The site posed a mixed chemical problem: its strands and loops set methionines and aromatic rings beside aspartates and backbone groups, so a binder had to cover nonpolar surface without stranding polar atoms. The target was a bacterial stress-response A/B barrel domain-containing protein, and the binder was a nanobody of 126 residues. All structures and outcomes described here were predicted by computation, and none was measured.

Target sequence: MKSITVQIQPEKSPGIDLARLTELFTALAGRAELVQHHAFDSGTDGGADFNFTFGTRNAGELWRAIVDLIYQAPEHKTHMASASMAMCSGESGWYAYIQLFHRDPSVPVVSAPGI

Starting nanobody: EVQLLESGGGLVQAGDSLRLSCAASGRIPSDYRMGWFRQAPGKEREFVAAINRSGDSTYYADSVKGRFTISRDNAKNTVYLQMNSLKPEDTAIYYCAATVGIFRIGGERRFVPHYWGQGTQVTVSS

Folding the sequences together gives this model.
Amino acid sequence: MKSITVQIQPEKSPGIDLARLTELFTALAGRAELVQHHAFDSGTDGGADFNFTFGTRNAGELWRAIVDLIYQAPEHKTHMASASMAMCSGESGWYAYIQLFHRDPSVPVVSAPGI
Amino acid sequence: EVQLLESGGGLVQAGDSLRLSCAASGRIPSDYRMGWFRQAPGKEREFVAAINRSGDSTYYADSVKGRFTISRDNAKNTVYLQMNSLKPEDTAIYYCAATVGIFRIGGERRFVPHYWGQGTQVTVSS
């Protein structure tokens, strides 16, 4: 089973609506056809960070749903571009991960649906 | 182009010390963390240690805490891993890495490498 994690560092984009985004991620976690388990975690490794992790049997479909719901939503798009990164766990262990999005455009990313 | 070059590996006996160096060339973004990973024969690559740009935050795998120390010299653009009280289970290829971020997943830090060195072999005989 794969997982997708989206991290938001809200201090990197003032005005980001973290409370609303958390509501959207919570609702996404309730879609049992896409999400088999979830965990939300926070830390302070270089500023406040909020991590939204979803276990899934269909990572391609889940990532498309996240993109449509959050990354393409006009009210969130610019904030996510400045404040977020996302990864998918690989089949053969943690360090075979796939970078799905990163606020630093120099970081290479892999387009779904190949995940 | 970013390149990471490890040195300092070798064959030692249990209880010995080694110091690994990682010289970085090219431009590494300021929010990257430098670190060390290792891969023992037949095992997956695992995190060992990491250090932020300023050097004031360090991170260690539980298996090496108290024995290994990560440090950096920003004037030389070099990161060091001082490995003391070496054990046979420390035998591995050690890779320098530059990481794009740290995720929190299930309460654990997961360091996300972007650039890797070629690796240096450390062998600890009993």
């Amino acid at each position: 089973m794969k997982s997708i994690t989206v991290q938001i560092q809200p201090e990197k984009s003032p005005g980001i609506d973290l409370a609303r985004l958390t509501e959207l991620f919570t609702a996404l976690a309730g879609r049992a056809e896409l999400v088999q388990h979830h965990a939300f975690d926070s830390g302070t490794d270089g500023g406040a960070d909020f991590n939204f992790t979803f276990g899934t049997r269909n990572a391609g479909e889940l990532w498309r749903a996240i993109v449509d719901l959050i990354y393409q939503a006009p009210e969130h798009k610019t904030h996510m571009a400045s404040a977020s990164m996302a990864m998918c766990s690989g089949e053969s262990g943690w360090y075979a991960y796939i970078q799905l999005f990163h606020r630093d455009p120099s970081v290479p990313v892999v387009s779904a649906p190949g995940i | 182009e970013v390149q990471l070059l490890e040195s300092g590996g070798g064959l030692v006996q249990a209880g010995d010390s080694l110091r690994l160096s990682c010289a970085a060339s090219g431009r590494i973004p300021s929010d990257y963390r430098m670190g060390w990973f290792r891969q023992a024969p037949g095992k997956e690559r695992e995190f060992v240690a990491a250090i932020n740009r300023s050097g004031d935050s360090t991170y260690y795998a539980d298996s090496v805490k108290g024995r290994f120390t990560i440090s950096r010299d920003n004037a030389k653009n070099t990161v060091y891993l001082q490995m003391n009280s070496l054990k046979p289970e420390d035998t591995a290829i050690y890779y320098c890495a530059a990481t794009v971020g740290i995720f929190r997943i299930g309460g654990e830090r997961r360091f996300v490498p972007h650039y890797w060195g070629q690796g240096t072999q450390v062998t600890v005989s009993s």

Residues were numbered sequentially along each chain, without an antibody scheme. In each round a script made substitutions in the incumbent, the best design so far.

In round 1, R33G, I105S and V112I made the binder stick far less tightly in the prediction. In CDR1, G33 lost the arginine's hydrogen bond to the backbone of target D45. In CDR3, I105 had rested against target T5 and W94, whereas the small, polar serine only grazed the surface. I112 added target M87 to the valine's contact with Y97, but the losses apparently outweighed this and other gains.

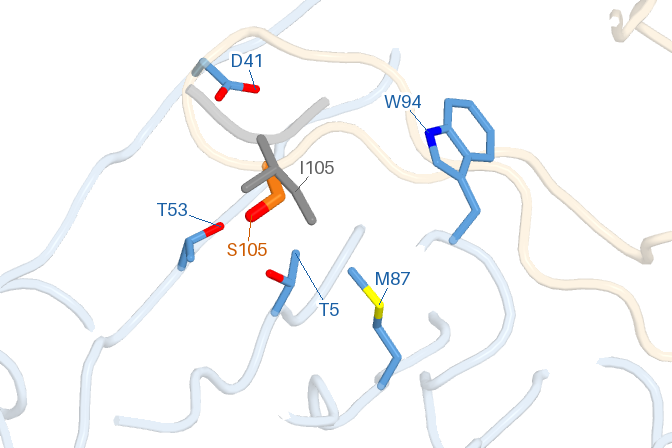
I105S is shown near target T5 and W94, with the old side chain gray, the new one orange and target residues blue. Throughout, dashed lines are the polar contacts of just the one model drawn; the text counts only contacts that most of the models share.

After Y32R, R33L and G107L in round 2, the binder was expected to bind far more loosely. Y32 had lain against target V107, while R33 and the G107 backbone had hydrogen-bonded to target D45 and D41, respectively. The variant could not be placed reliably, so the cause remained unresolved.

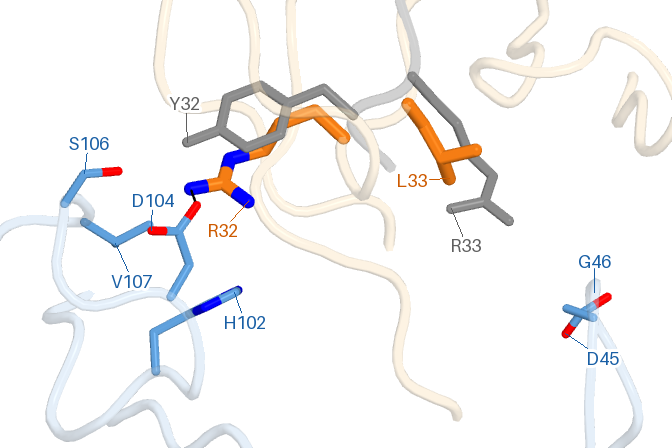
Y32R and R33L are shown near target D45 and V107.

Round 3 set R109G with P113K against the incumbent, and predicted binding proved far inferior. No dependable complex emerged. Glycine could not keep the salt bridge from R109 to target D45, and a flexible, charged lysine plausibly suited target Y95 and Y97 less well than the proline ring had.

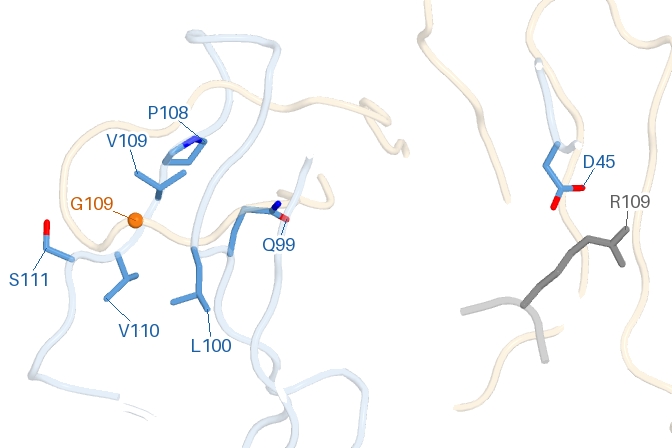
R109G is shown near target D45, with the variant laid onto the earlier design's pose.

Relative to the incumbent, G107A, R110H and V112L weakened the modelled association in round 4. H110 still met target W94, and L112 spread from target Y97 onto M87 and W94. However, A107 lost the backbone hydrogen bond to target D41, and binder R104 let go of target D45 and N51. The added methyl group may have disturbed a turn that needed glycine, although this substitution was not isolated.

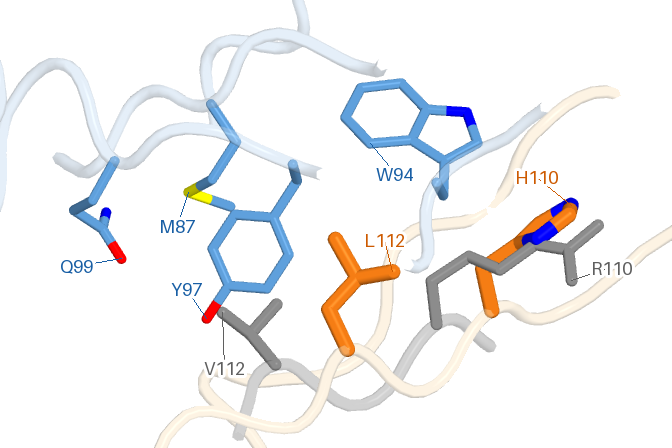
V112L and R110H are shown with target M87, W94 and Y97.

Given F111L and V112I in round 5, the binder was predicted to bind far worse. F111 had only brushed target Y95, and V112 had touched target Y97. With no trustworthy placement of the variant, these contacts did not explain why such conservative changes cost so much.

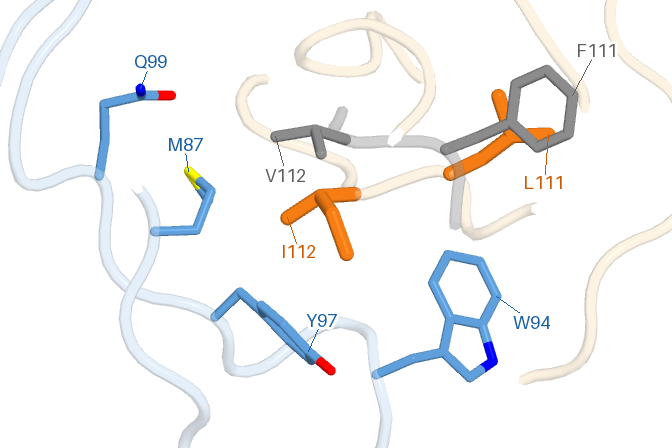
V112I and F111L are shown with target M87, W94 and Y97.

Round 6 combined D56G, F103Y and V112I, and the computed verdict was stabilizing for binding. Y103 kept the phenylalanine's seat among target T5, Q7, M85, A86 and M87, while its hydroxyl added a hydrogen bond to the A86 backbone. The larger I112 reached beyond target Y97 to M87 and W94, and position 56 in CDR2 made no lasting contact before or after. Fuller packing and a satisfied hydroxyl offered a reasonable explanation, though V112I had also appeared in losing variants. All three substitutions were carried forward.

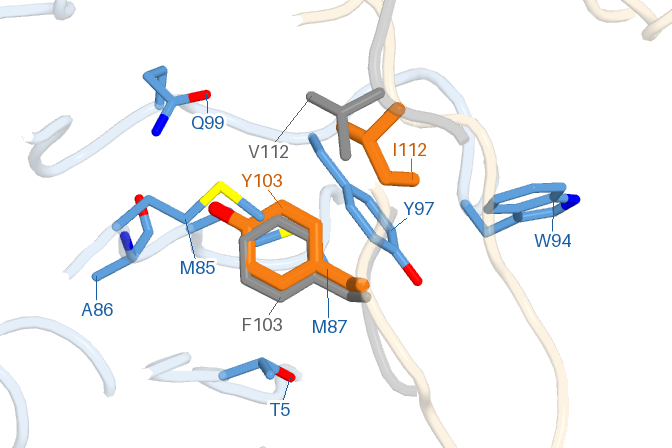
F103Y and V112I are shown with target M85, A86, M87 and Y97.

In round 7, R27Y, P29H and I112L made the modelled binder hold far less tightly. In CDR1, Y27 and H29 settled against target S106 and D104, which their predecessors had scarcely reached. L112 kept the isoleucine's partners and added a backbone hydrogen bond to target Y97. Binder Y103 and R104 meanwhile traded hydrogen bonds with target A86 and N51 for others, a rearrangement that did not clearly account for so large a decline.

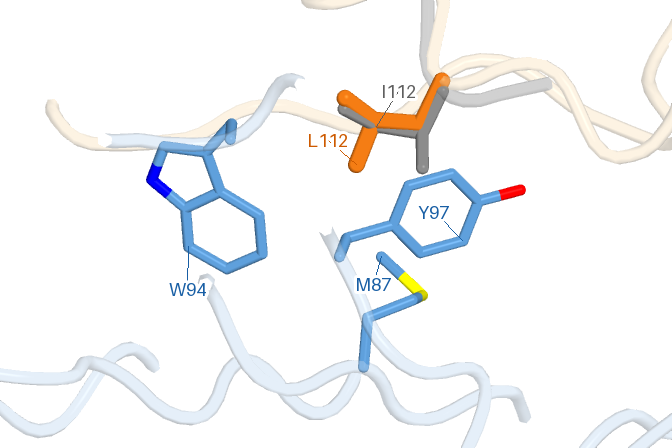
I112L is shown against target M87, W94 and Y97.

After D31Y, G101A and I112W in round 8, predicted binding was far looser, and the binder's position was uncertain. Tyrosine removed the charge by which D31 had paired with target R103, and alanine added bulk where G101 had skimmed target M85. Tryptophan may also have been too large for the isoleucine's place among target M87, W94 and Y97.

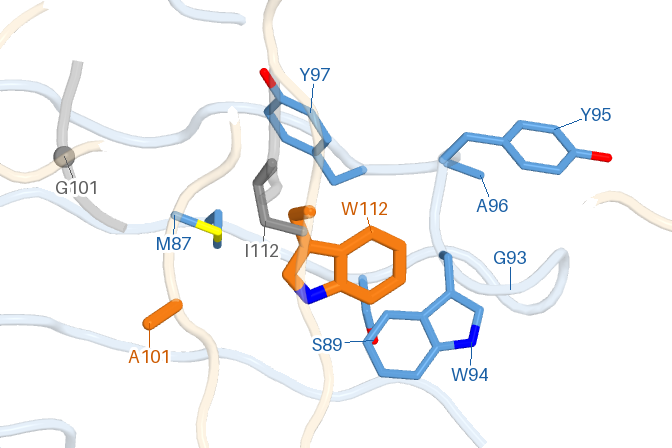
I112W and G101A are shown with target M87, W94, Y95 and Y97.

Round 9 compared V100L and Y115W with the incumbent, and computed binding was superior. L100 retained the backbone hydrogen bond to target H102 and the packing against H102 and V107, and its longer side chain also reached target D104. W115 stayed on target V107 but gave up the tyrosine's hydrogen bonds to target S106 and its contact with P108. Leucine thus seemed the likelier contributor, although neither change was tested alone and other contacts shifted, with binder Y103 now bonding to target Q99 in place of A86. Both substitutions were kept.

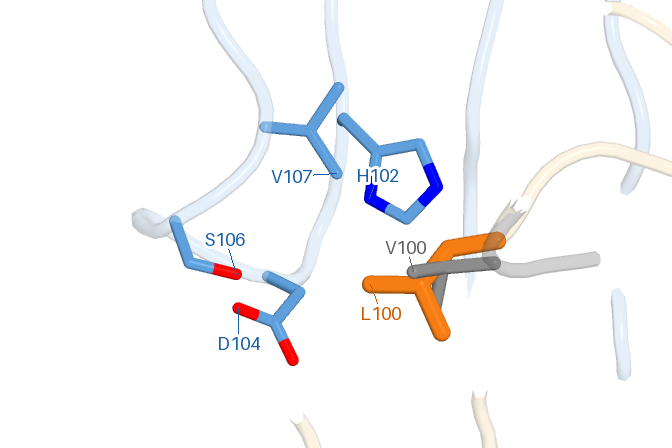
V100L is shown beside target H102, D104 and V107.

Relative to this incumbent, Y103T and H114Q greatly weakened the predicted association in round 10. Both original residues had hydrogen-bonded to target Q99, with Y103 covering target T5, Q7, M85 and M87, and H114 touching target Y97 and V107. No reliable arrangement was found, but threonine was probably too short to replace the ring.

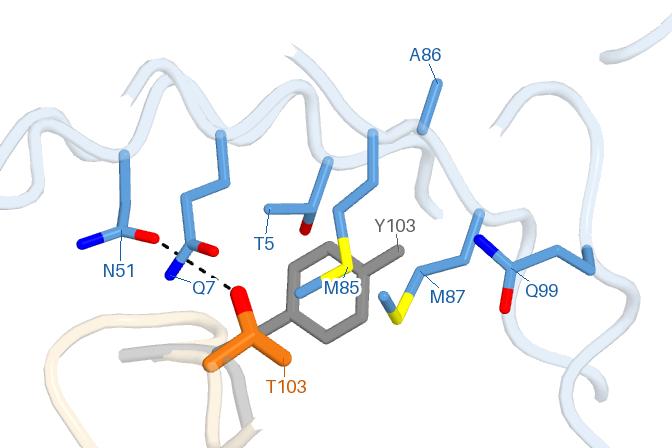
Y103T is shown among target T5, Q7, M85, M87 and Q99.

Given D31E, R33H and I102V in round 11, the binder was expected to bind better. D31 had formed a salt bridge with target K12 but also lay near the like charge of target D104, whereas E31 had no steady partner. H33 surrendered the arginine's bonds to target D45, and V102 preserved the backbone hydrogen bond to target Q7. Relief of repulsion may have helped, as may renewed packing of binder Y103 on target A86, but the contacts explained the gain only in part. The variant became the incumbent.

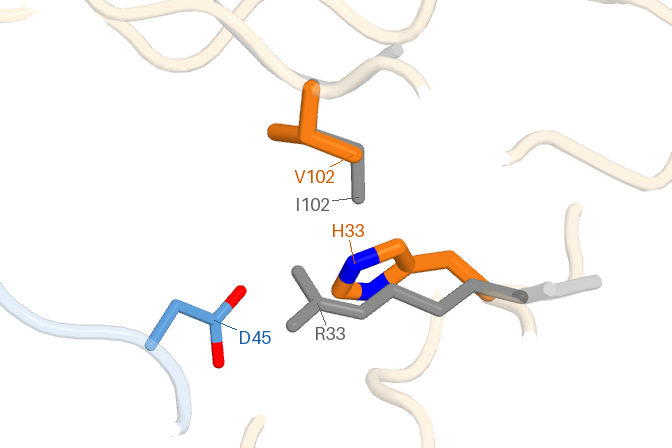
I102V and R33H are shown with target D45.

Round 12 introduced G107T, R110P and I112F, and the predicted verdict was strongly destabilizing for binding. G107 had bonded to target D41, R110 had leaned on target W94, and I112 had covered target M87 and Y97. In the absence of a credible complex, one could only infer that threonine and proline restricted the loop, or that phenylalanine crowded its site.

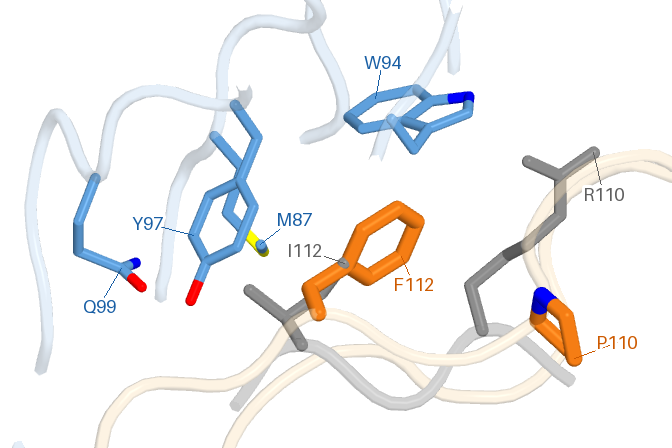
I112F and R110P are shown with target M87, W94 and Y97.

In round 13, G107S, R110A and P113D made the binder stick far less tightly in the computation, with no settled binding geometry. Serine replaced the glycine at target D41, and alanine shortened the side chain lying on target W94. Aspartate brought charge and flexibility where proline may have steadied a backbone hydrogen bond to target Y97.

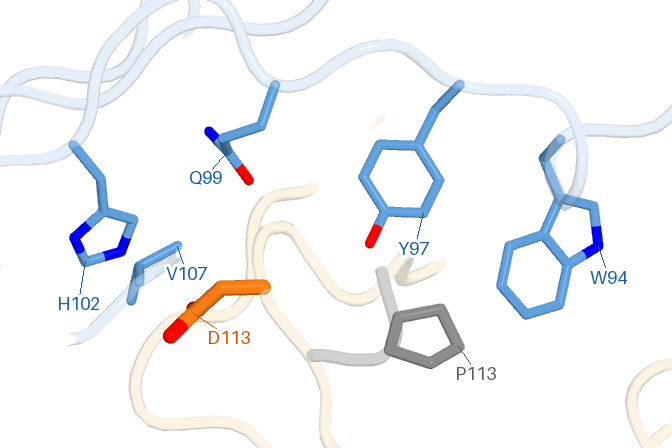
P113D is shown near target Y97 and Q99, with the variant laid onto the earlier design's pose.

After R27Q, Y103L and R104Y in round 14, the binder was predicted to bind far more loosely and could not be positioned with confidence. The substitutions removed the charges that had paired R27 with target D104 and R104 with target D49. Leucine also lacked the ring and hydroxyl with which Y103 had engaged the target's methionines and Q99. Any of these losses could have contributed.

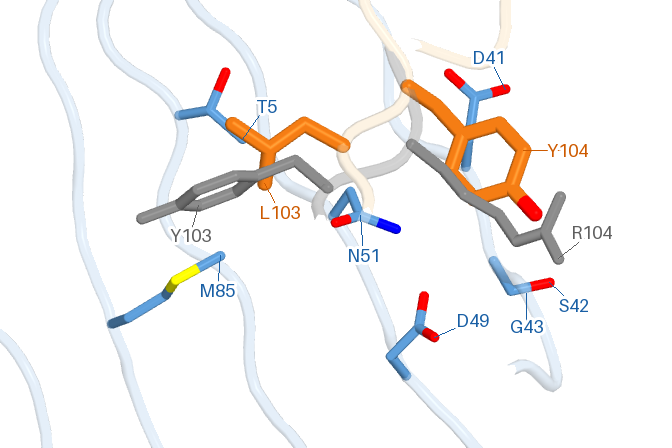
R104Y and Y103L are shown with target D49, N51 and M85.

Round 15 set G101Q and G106S against the incumbent, and modelled binding was inferior. Q101 packed against target M85 and hydrogen-bonded to target H102, which glycine had hardly touched, and the new serine kept the backbone bond to target D41. Yet binder L100 lost its backbone bond to target H102, and binder R104 its bond to target T44, suggesting that the added side chains displaced better interactions.

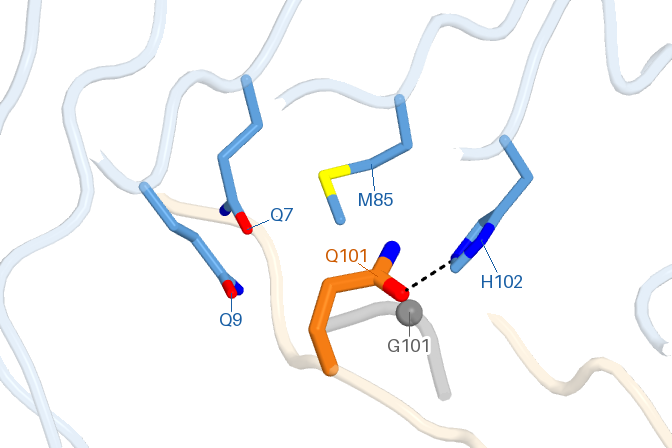
G101Q is shown beside target M85 and H102.

The best design was therefore that of round 11, carrying D31E, R33H, D56G, V100L, I102V, F103Y, V112I and Y115W. It was predicted to bind far better than the starting nanobody, through a confidently modelled interface.

Final sequence: EVQLLESGGGLVQAGDSLRLSCAASGRIPSEYHMGWFRQAPGKEREFVAAINRSGGSTYYADSVKGRFTISRDNAKNTVYLQMNSLKPEDTAIYYCAATLGVYRIGGERRFIPHWWGQGTQVTVSS

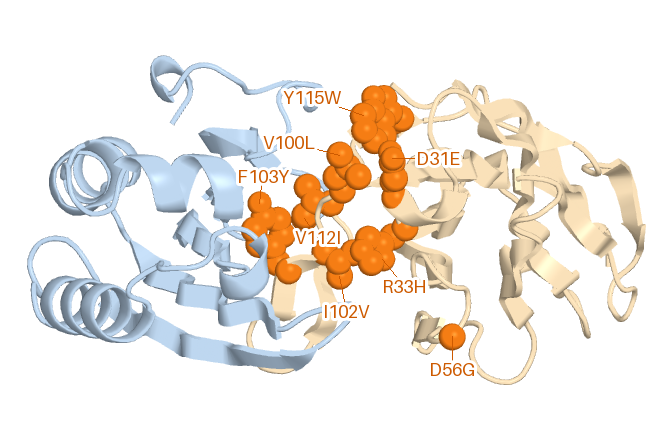
The final complex is shown with the target pale blue, the binder pale orange and side chains that differ from the start as orange spheres.

The predictions favored an interface carried by CDR3, with framework residues F37, R45, F47 and W116 supporting it around target W94 and Y95. Because substitutions always came in groups, preferences at single positions remained inferences. The favored binder had an aromatic ring at 103, preferably tyrosine, over target M85 and M87, an arginine at 104 near target D49, and medium-sized aliphatic side chains at 100 and 112, namely leucine against target H102 and isoleucine against target M87 and Y97. It kept glycine at 101, 106 and 107, the latter two bonding to target D41, along with R110 and F111 on target W94, P113 at target Y97 and H114 at target Q99. The predictions argued against removing the ring at 103, placing leucine or an aromatic residue at 112, giving side chains to these glycines, or gaining new contacts at the expense of the loop's existing backbone hydrogen bonds.